Target: Rhodanese domain-containing protein from Gemmatimonadota, sequence: MKRAGCEVLLDIREKMEPRPVGVPDDIEAAGLEYINIPVGHARGSDATLARIRETVKQLVDKKRKAFFYCSSGNRVGASLIPYLMLDQGFEQEDAVNTAMRCGMRSAELMEWALDYVKRQTAST
Starting binder, a 68-residue minibinder: QRRRRRRRRLSFRVRDDDGEEEEYYIDGAPFDPGETFTHIAALNGRLRLFLLRINEDGELELIDEIRQ

This is the structural model for those sequences.
């Protein structure tokens, strides 16, 4: 049986949110990379979604094992939509369904992500 | 308390396209029950997503697997 260790924790909680005891210090002490890209409870910037999209793309392309984390999956699910649609070719319905299965529940965060995708794919 | 400093390994198992089991794990992270994670991977060029949750016993549980 093959075994693969996580190499990266991608944490998209805001800086002021409490974390479990040991995050990030014990994560880093275990040799993992800890990345924080803060996502709030309401719409954020295009730059935030772009940074998450690029980070996920690089981790997947380089086959680095990563756990994507925000507590309940709401923000993780929404923030994955750009990568799924723009880099993996998901249709909108499939990307939204996937995000919901990951834990997305917020219409506002969903619309933030879909609006970003629309702007990135806007025609001439 | 020395036991609280021990690194905790959380793990889940998946089956690859050849039918071989793989175990994915994360060391050093005493996460709270109810927290969730998404592990995203490309296996043989195909995207797979794993929804994971920490159960009430503090163990990592695979809740859903999404294949493209």
């Amino acid at each position: 049986m093959k075994r693969a260790g996580c190499e990266v924790l991608l944490d998209i909680r805001e800086k002021m949110e409490p974390r479990p005891v040991g995050v990030p210090d014990d994560i880093e002490a275990a040799g993992l990379e800890y990345i924080n890209i803060p996502v709030g409870h309401a719409r954020g910037s295009d730059a935030t979604l772009a940074r998450i999209r690029e980070t996920v793309k690089q981790l997947v392309d380089k086959k680095r094992k990563a756990f994507f984390y925000c507590s309940s999956g709401n923000r993780v699910g929404a923030s994955l939509i750009p990568y799924l649609m723009l880099d993996q070719g998901f249709e909108q319905e499939d990307a939204v369904n996937t995000a919901m299965r990951c834990g997305m529940r917020s219409a506002e965060l969903m619309e933030w992500a879909l609006d970003y995708v629309k702007r990135q794919t806007a025609s001439t | 308390q020395r036991r609280r400093r021990r690194r905790r390994r959380l793990s889940f198992r998946v089956r690859d396209d050849d039918g071989e089991e793989e175990e994915y794990y994360i060391d050093g992270a005493p996460f709270d029950p109810g927290e969730t994670f998404t592990h995203i991977a490309a296996l043989n060029g195909r995207l797979r997503l794993f929804l994971l949750r920490i159960n009430e016993d503090g163990e990592l549980e695979l809740i859903d697997e999404i294949r493209q």

Every structure and every outcome below is a model's computed prediction, and none has been tested in the laboratory.

## Candidate 1: E to M at position 21

The substitution is E to M at position 21, in the binder's second strand. Predicted binding stays about level, so the starting binder remains the working design. E21 lies against the target's M1 and pairs backbone to backbone with the target's K2, and M21 does both as well. Trading a charged side chain for a greasy one changes little, probably because the contact with M1 is modest and the strand pairing doesn't depend on the side chain.

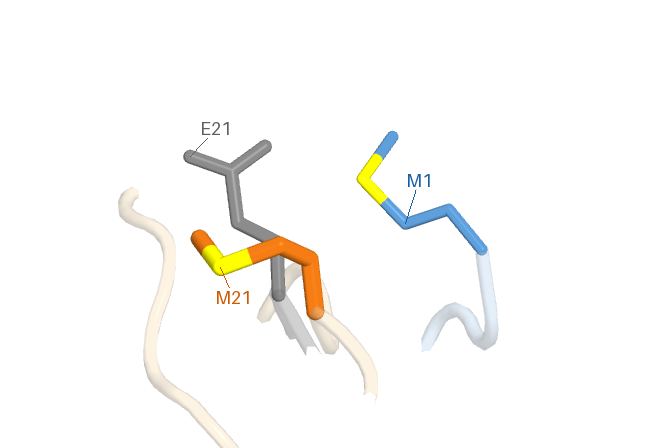
Close-up of E to M at position 21, with the old side chain gray, the new one orange and the target's M1 blue. In every panel, a dashed line is a polar contact in that particular model; the discussion ignores those that don't recur across predictions.

## Candidate 2: L to R at position 51

Here L becomes R at position 51, in the binder's fourth strand. The candidate is predicted to bind about as well as the working design, which stays unchanged. L51 rests on the target's C102. R51 keeps that contact and adds a side-chain H-bond to the backbone of the target's S72. The new polar contact may simply offset the loss of a compact, greasy side chain.

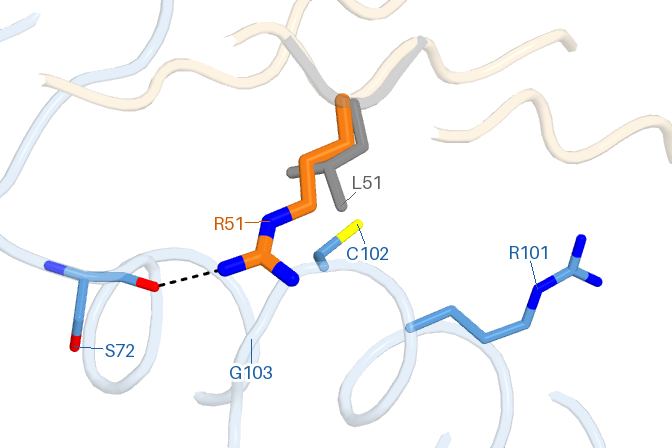
Close-up of L to R at position 51, with the target's S72, R101, C102 and G103.

## Candidate 3: F to S at 12, L to F at 60, D to S at 64

Three substitutions arrive together: F to S at position 12 in the first strand, and L to F at position 60 and D to S at position 64 in the fifth. The candidate is a far poorer predicted binder and is set aside. F12 packs against the target's F67, but S12 has no lasting contact. D64 forms a salt bridge with the target's R101, and S64 loses it. F60 still touches F67, as L60 does. Losing a greasy contact and a charge pair together plausibly explains the drop, though the three changes can't be separated.

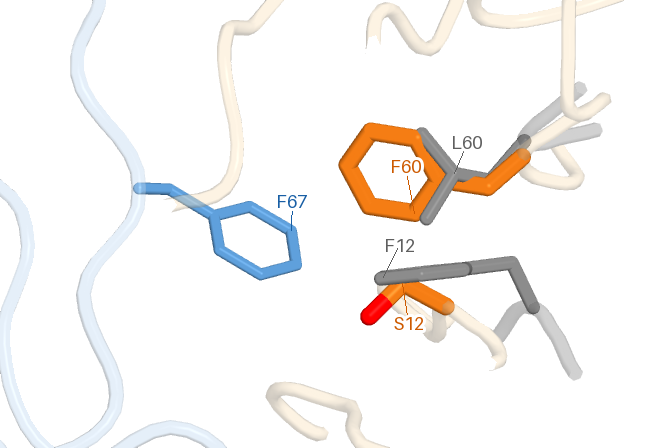
Close-up of F to S at position 12 and L to F at position 60, with the target's F67.

## Candidate 4: F to L at position 37

F gives way to L at position 37, in the binder's third strand. This candidate is a better predicted binder, and it becomes the working design. Both side chains pack against the target's F67 and Y69, so the direct contacts don't explain the gain. Elsewhere, the binder's I40 picks up the target's L80, while E35 loses its salt bridge with the target's R13 in this model. One possibility is that the smaller, still greasy leucine fits more easily between the two aromatic rings.

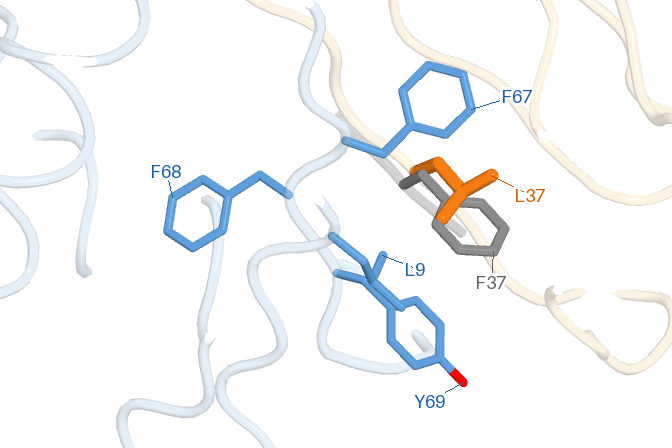
Close-up of F to L at position 37, with the target's L9, F67, F68 and Y69.

## Candidate 5: Y to F at 25, A to V at 42

Two substitutions are made on top of L37: Y to F at position 25 in the second strand, and A to V at position 42 in the third. Together they are predicted to boost binding, and both are carried forward. F25 keeps everything Y25 has: packing on the target's R3, A4 and G5, and backbone pairing with A4 and C6. A42 only grazes the target's V60 and K63, whereas V42 packs firmly on V60. The larger greasy side chain at 42 may help, but neither change is tested alone.

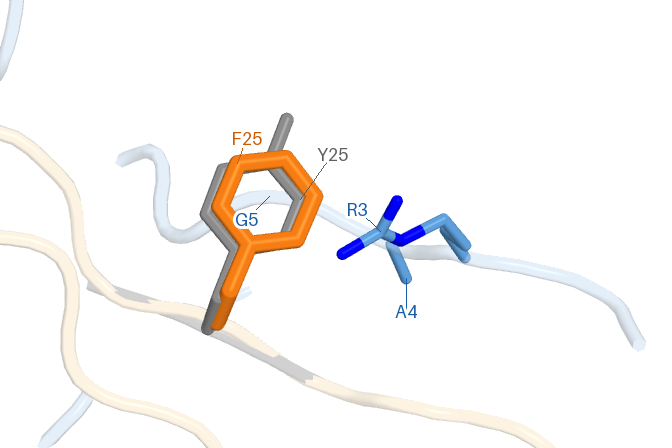
Close-up of Y to F at position 25, with the target's R3, A4 and G5.

## Candidate 6: E to R at 22, T to E at 38

This candidate combines E to R at position 22, in the second strand, with T to E at position 38, in the third. It is predicted to diminish binding greatly, and the working design stands. R22 still lies on the target's K2 and also reaches A4. T38 pairs backbone to backbone with the target's F68, but E38 keeps no steady contact, and the whole binder shifts its placement. A charged side chain probably sits poorly beside greasy F68, though R22, now a positive charge next to K2, may share the blame.

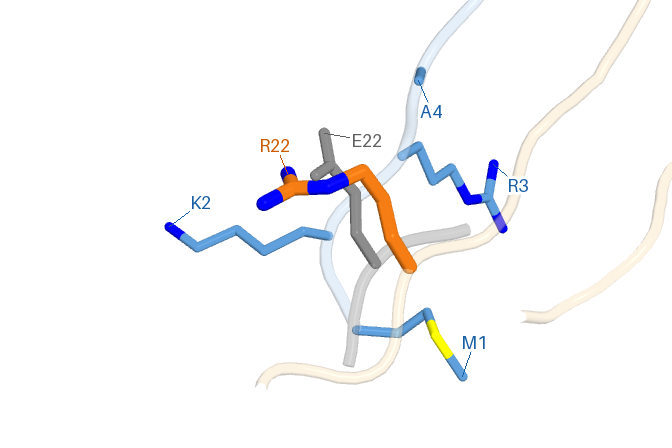
Close-up of E to R at position 22, with the target's M1, K2, R3 and A4.

## Candidate 7: E to D at 35, L to V at 51

The pair is E to D at position 35, in the third strand, and L to V at position 51, in the fourth. The result is a poorer predicted binder, and neither change is kept. E35 makes a salt bridge with the target's R13. D35 loses it, turning instead to H-bonds with the target's Y69 and S71. V51 touches C102 just as L51 does. Aspartate carries the same charge on a shorter arm, which may leave R13 out of reach.

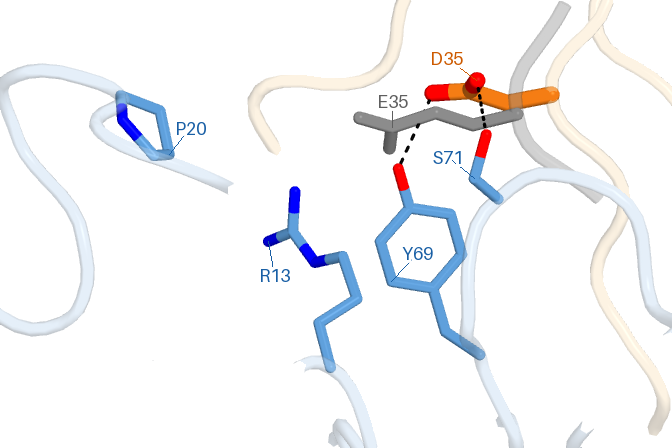
Close-up of E to D at position 35, with the target's R13, P20, Y69 and S71.

## Candidate 8: E to D at position 35

Now E to D at position 35 is made alone. The candidate is a far poorer predicted binder, so E35 stays in the working design. The salt bridge with the target's R13 goes again, and this time D35 does little more than brush S71. The shorter acid is thus enough to do harm by itself in this background, plausibly because it gives up its charge partner and gains almost nothing back.

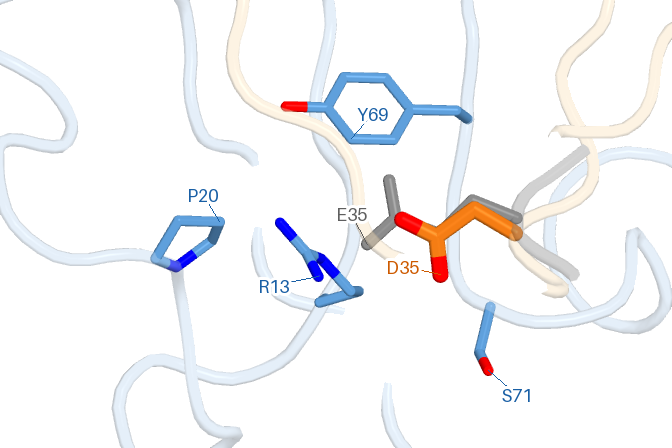
Close-up of E to D at position 35 as a lone substitution, with the target's R13, P20, Y69 and S71.

## Candidate 9: P to D at 30, H to F at 39, E to D at 65

Three substitutions come together: P to D at position 30, in a loop; H to F at position 39, in the third strand; and E to D at position 65, in the fifth. The trio makes a better predicted binder, and all three join the working design. P30 packs on the target's P20, G22, V23 and I27, while D30 trades that for backbone pairing with V21. H39 touches K65 and F67 and has a side-chain H-bond to the backbone of A66. F39 gives up the H-bond but packs on all three. Position 65 merely grazes R101 either way. The greasier ring at 39 may suit F67, but the credit can't be divided.

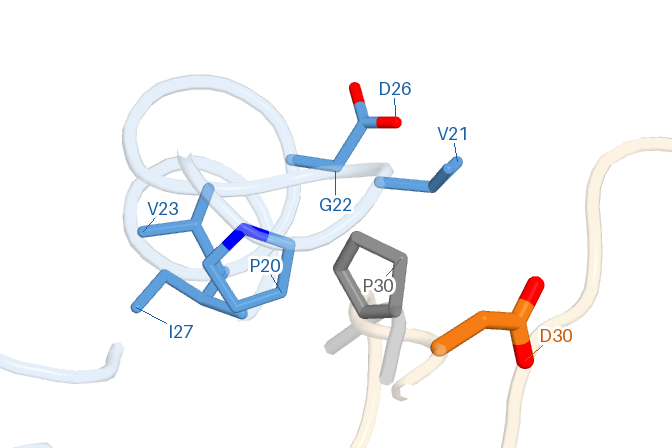
Close-up of P to D at position 30, with the target's P20, V21, G22, V23, D26 and I27.

## Candidate 10: F to L at 31, E to G at 35, I to T at 40

F to L at position 31, in a loop, is joined by E to G at position 35 and I to T at position 40, both in the third strand. The candidate is a far poorer predicted binder and is dropped. In the working design, F31 packs on the target's P20 and Y69; E35 bridges to R13 and H-bonds to Y69 and S71; I40 packs on F68 and pairs with the backbone of A66. The model can't place any of the three replacements reliably. Glycine removes the acid altogether, a likely contributor, but the changes are not separated.

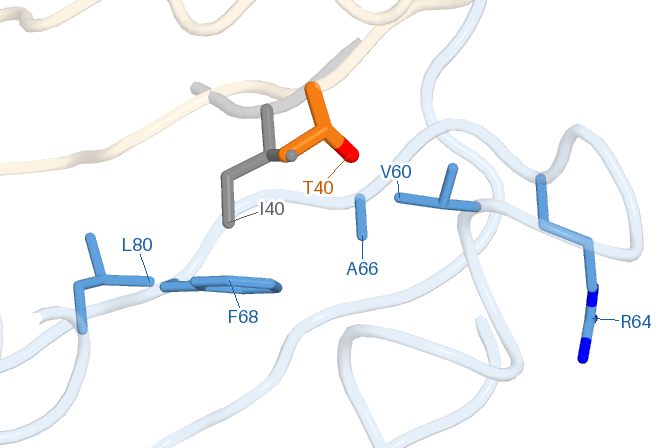
Close-up of I to T at position 40, with the target's V60, R64, A66, F68 and L80.

## Candidate 11: T to S at position 38

T becomes S at position 38, in the middle of the third strand. This is a poorer predicted binder, and T38 is retained. The backbone pairing with the target's F68 survives, so the listed contacts don't account for the loss. Serine is threonine without its methyl group, and that small greasy piece may matter here.

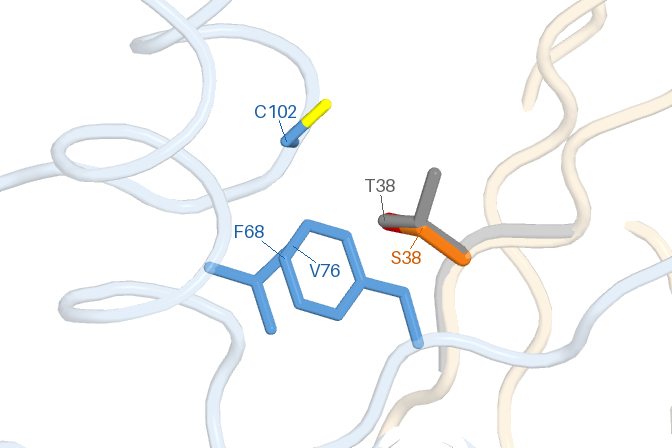
Close-up of T to S at position 38, with the target's F68, V76 and C102.

## Candidate 12: T to I at position 36

The substitution is T to I at position 36, in the third strand. Predicted binding barely moves, and the working design keeps T36. Both residues pair through their backbones with the target's S71. T36 also has side-chain H-bonds to the backbone of S71, S72 and G73. I36 can't make these and packs on S72 instead. Greasy contact may roughly repay the lost H-bonds.

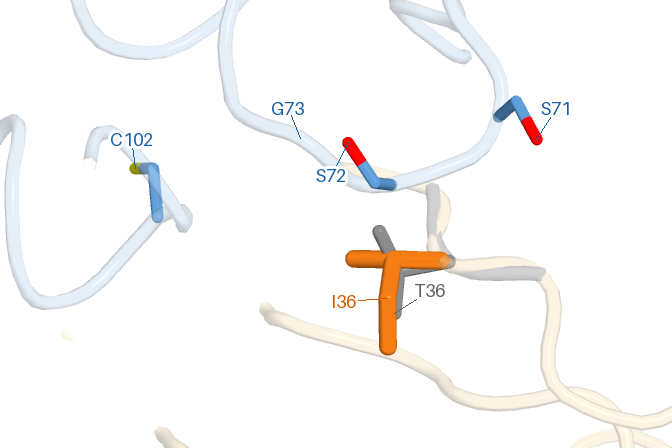
Close-up of T to I at position 36, with the target's S71, S72, G73 and C102.

## Candidate 13: L to V at position 51

L to V at position 51, in the fourth strand, is now tried alone. It is predicted to neither help nor hurt, and L51 remains. Both side chains pack on the target's C102. They are similarly greasy and differ only modestly in size, which may be why the swap is neutral.

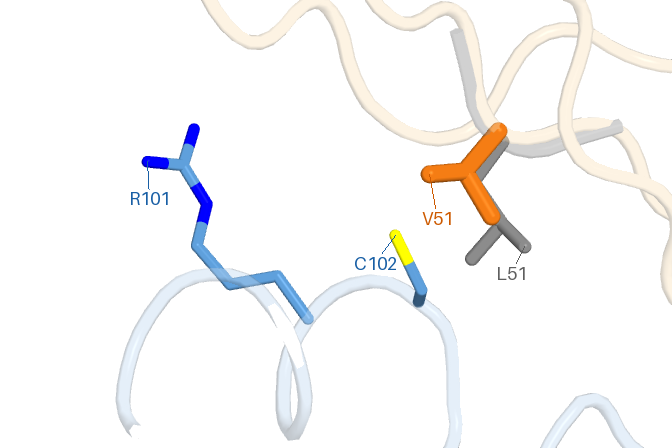
Close-up of L to V at position 51, with the target's R101 and C102.

## Candidate 14: E to P at 21, E to D at 35, L to V at 51

This candidate joins E to P at position 21, E to D at position 35 and L to V at position 51. Its predicted binding matches that of the working design, which is left as it is. E21 only brushes the target's M1 and K2, while P21 packs on M1 and pairs with the backbone of K2. D35 again loses the salt bridge with R13, yet keeps H-bonds to Y69 and S71. Those surviving polar contacts may cushion the loss in this newer background.

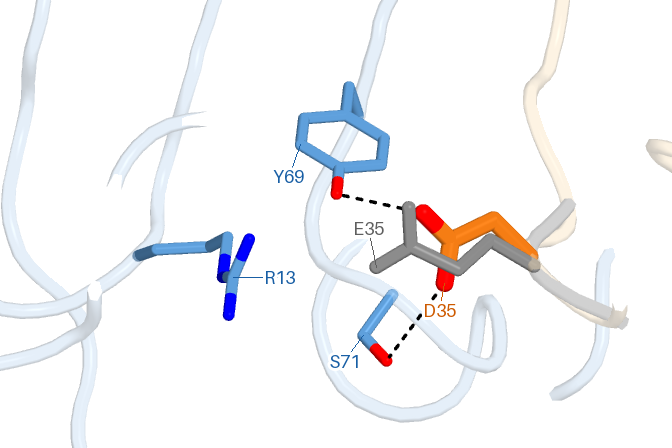
Close-up of E to D at position 35, made alongside P21 and V51, with the target's R13, Y69 and S71.

## Candidate 15: E to P at position 21

E to P at position 21 is made by itself. The candidate ranks level with the working design, and E21 stays. P21 packs on the target's M1, where E21 barely reaches it. The site appears tolerant: an acid, a methionine and a proline are all predicted to serve about equally, perhaps because little rests on this side chain.

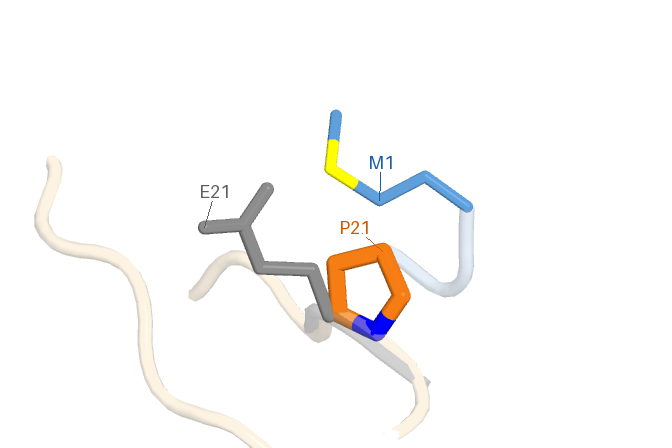
Close-up of E to P at position 21, with the target's M1.

## Candidate 16: L to I at 37, F to Y at 39, L to I at 52

Three substitutions are combined: L to I at position 37 and F to Y at position 39, both in the third strand, and L to I at position 52, in the fourth. They are predicted to diminish binding, and none is adopted. I37 still packs on the target's F67 and Y69, and Y39 on K65, A66 and F67. I52, however, loses the contact L52 makes with F67, and the binder's F12 lets go of F67 too. Weaker greasy cover over F67 is a plausible cause, with no single change to blame.

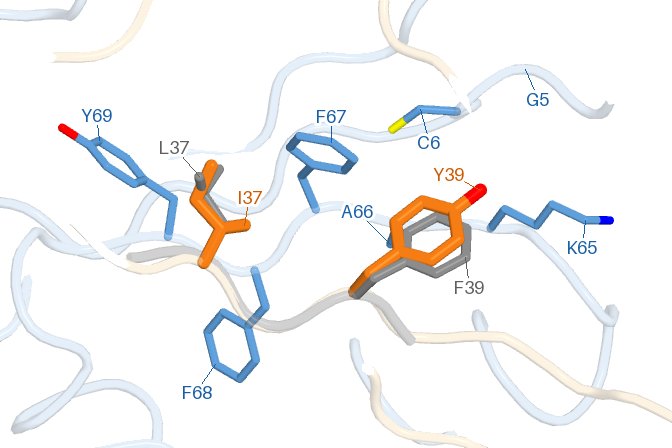
Close-up of L to I at position 37 and F to Y at position 39, with the target's G5, C6, K65, A66, F67, F68 and Y69.

## Candidate 17: E to D at 35, A to V at 41, L to V at 51

E to D at position 35 and L to V at position 51 appear again, now with A to V at position 41, in the third strand. Predicted binding is about unchanged, and the working design holds. V41 packs on the target's K65, which A41 hardly touches. D35 loses R13 but keeps its H-bonds to Y69 and S71, which may again limit the cost.

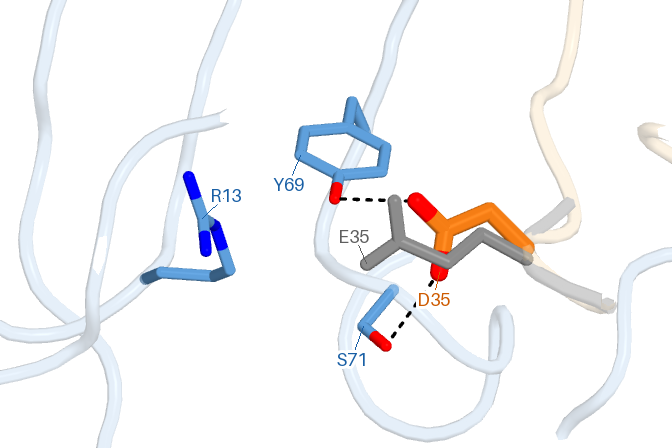
Close-up of E to D at position 35, made alongside V41 and V51, with the target's R13, Y69 and S71.

## The final design

The best design overall is the one set by candidate 9. It carries F25, D30, L37, F39, V42 and D65, and is predicted to bind far better than the starting binder.

Final binder: QRRRRRRRRLSFRVRDDDGEEEEYFIDGADFDPGETLTFIAVLNGRLRLFLLRINEDGELELIDDIRQ

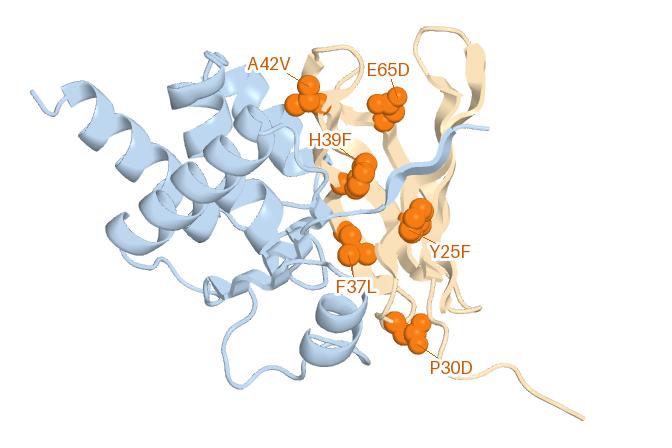
The whole final complex, with the target pale blue, the binder pale orange and the side chains that differ from the start shown as orange spheres.

## What this target wants from a binder

The predictions favor a greasy center around the target's F67. In the final model the binder's F12, I26, L37, F39, L52 and L60 all pack there. Leucine is preferred to phenylalanine at 37, the clearest single gain. Phenylalanine at 39 and valine at 42 belong to winning combinations, so their own shares remain uncertain. Serine at 12 and isoleucine at 52 both lose contact with F67, in combinations that fare worse.

Strand pairing frames this center: positions 23 and 25 pair with the target's K2, A4 and C6, and positions 36, 38 and 40 with S71, F68 and A66. Threonine is favored at 38, since even serine is predicted to cost binding, and glutamate there appears in a far poorer pair.

Charges matter around the rim. Acids at 23, 35 and 64 face the target's R3, R13 and R101. Glutamate is the safer choice at 35: aspartate alone is predicted to be costly in one background, though combinations containing it hold level in a later one. Swapping the acid at 64 for serine is best avoided, though that evidence comes from a triple change.

Positions 21, 36 and 51 look forgiving, and offer room to adjust other properties at little predicted cost.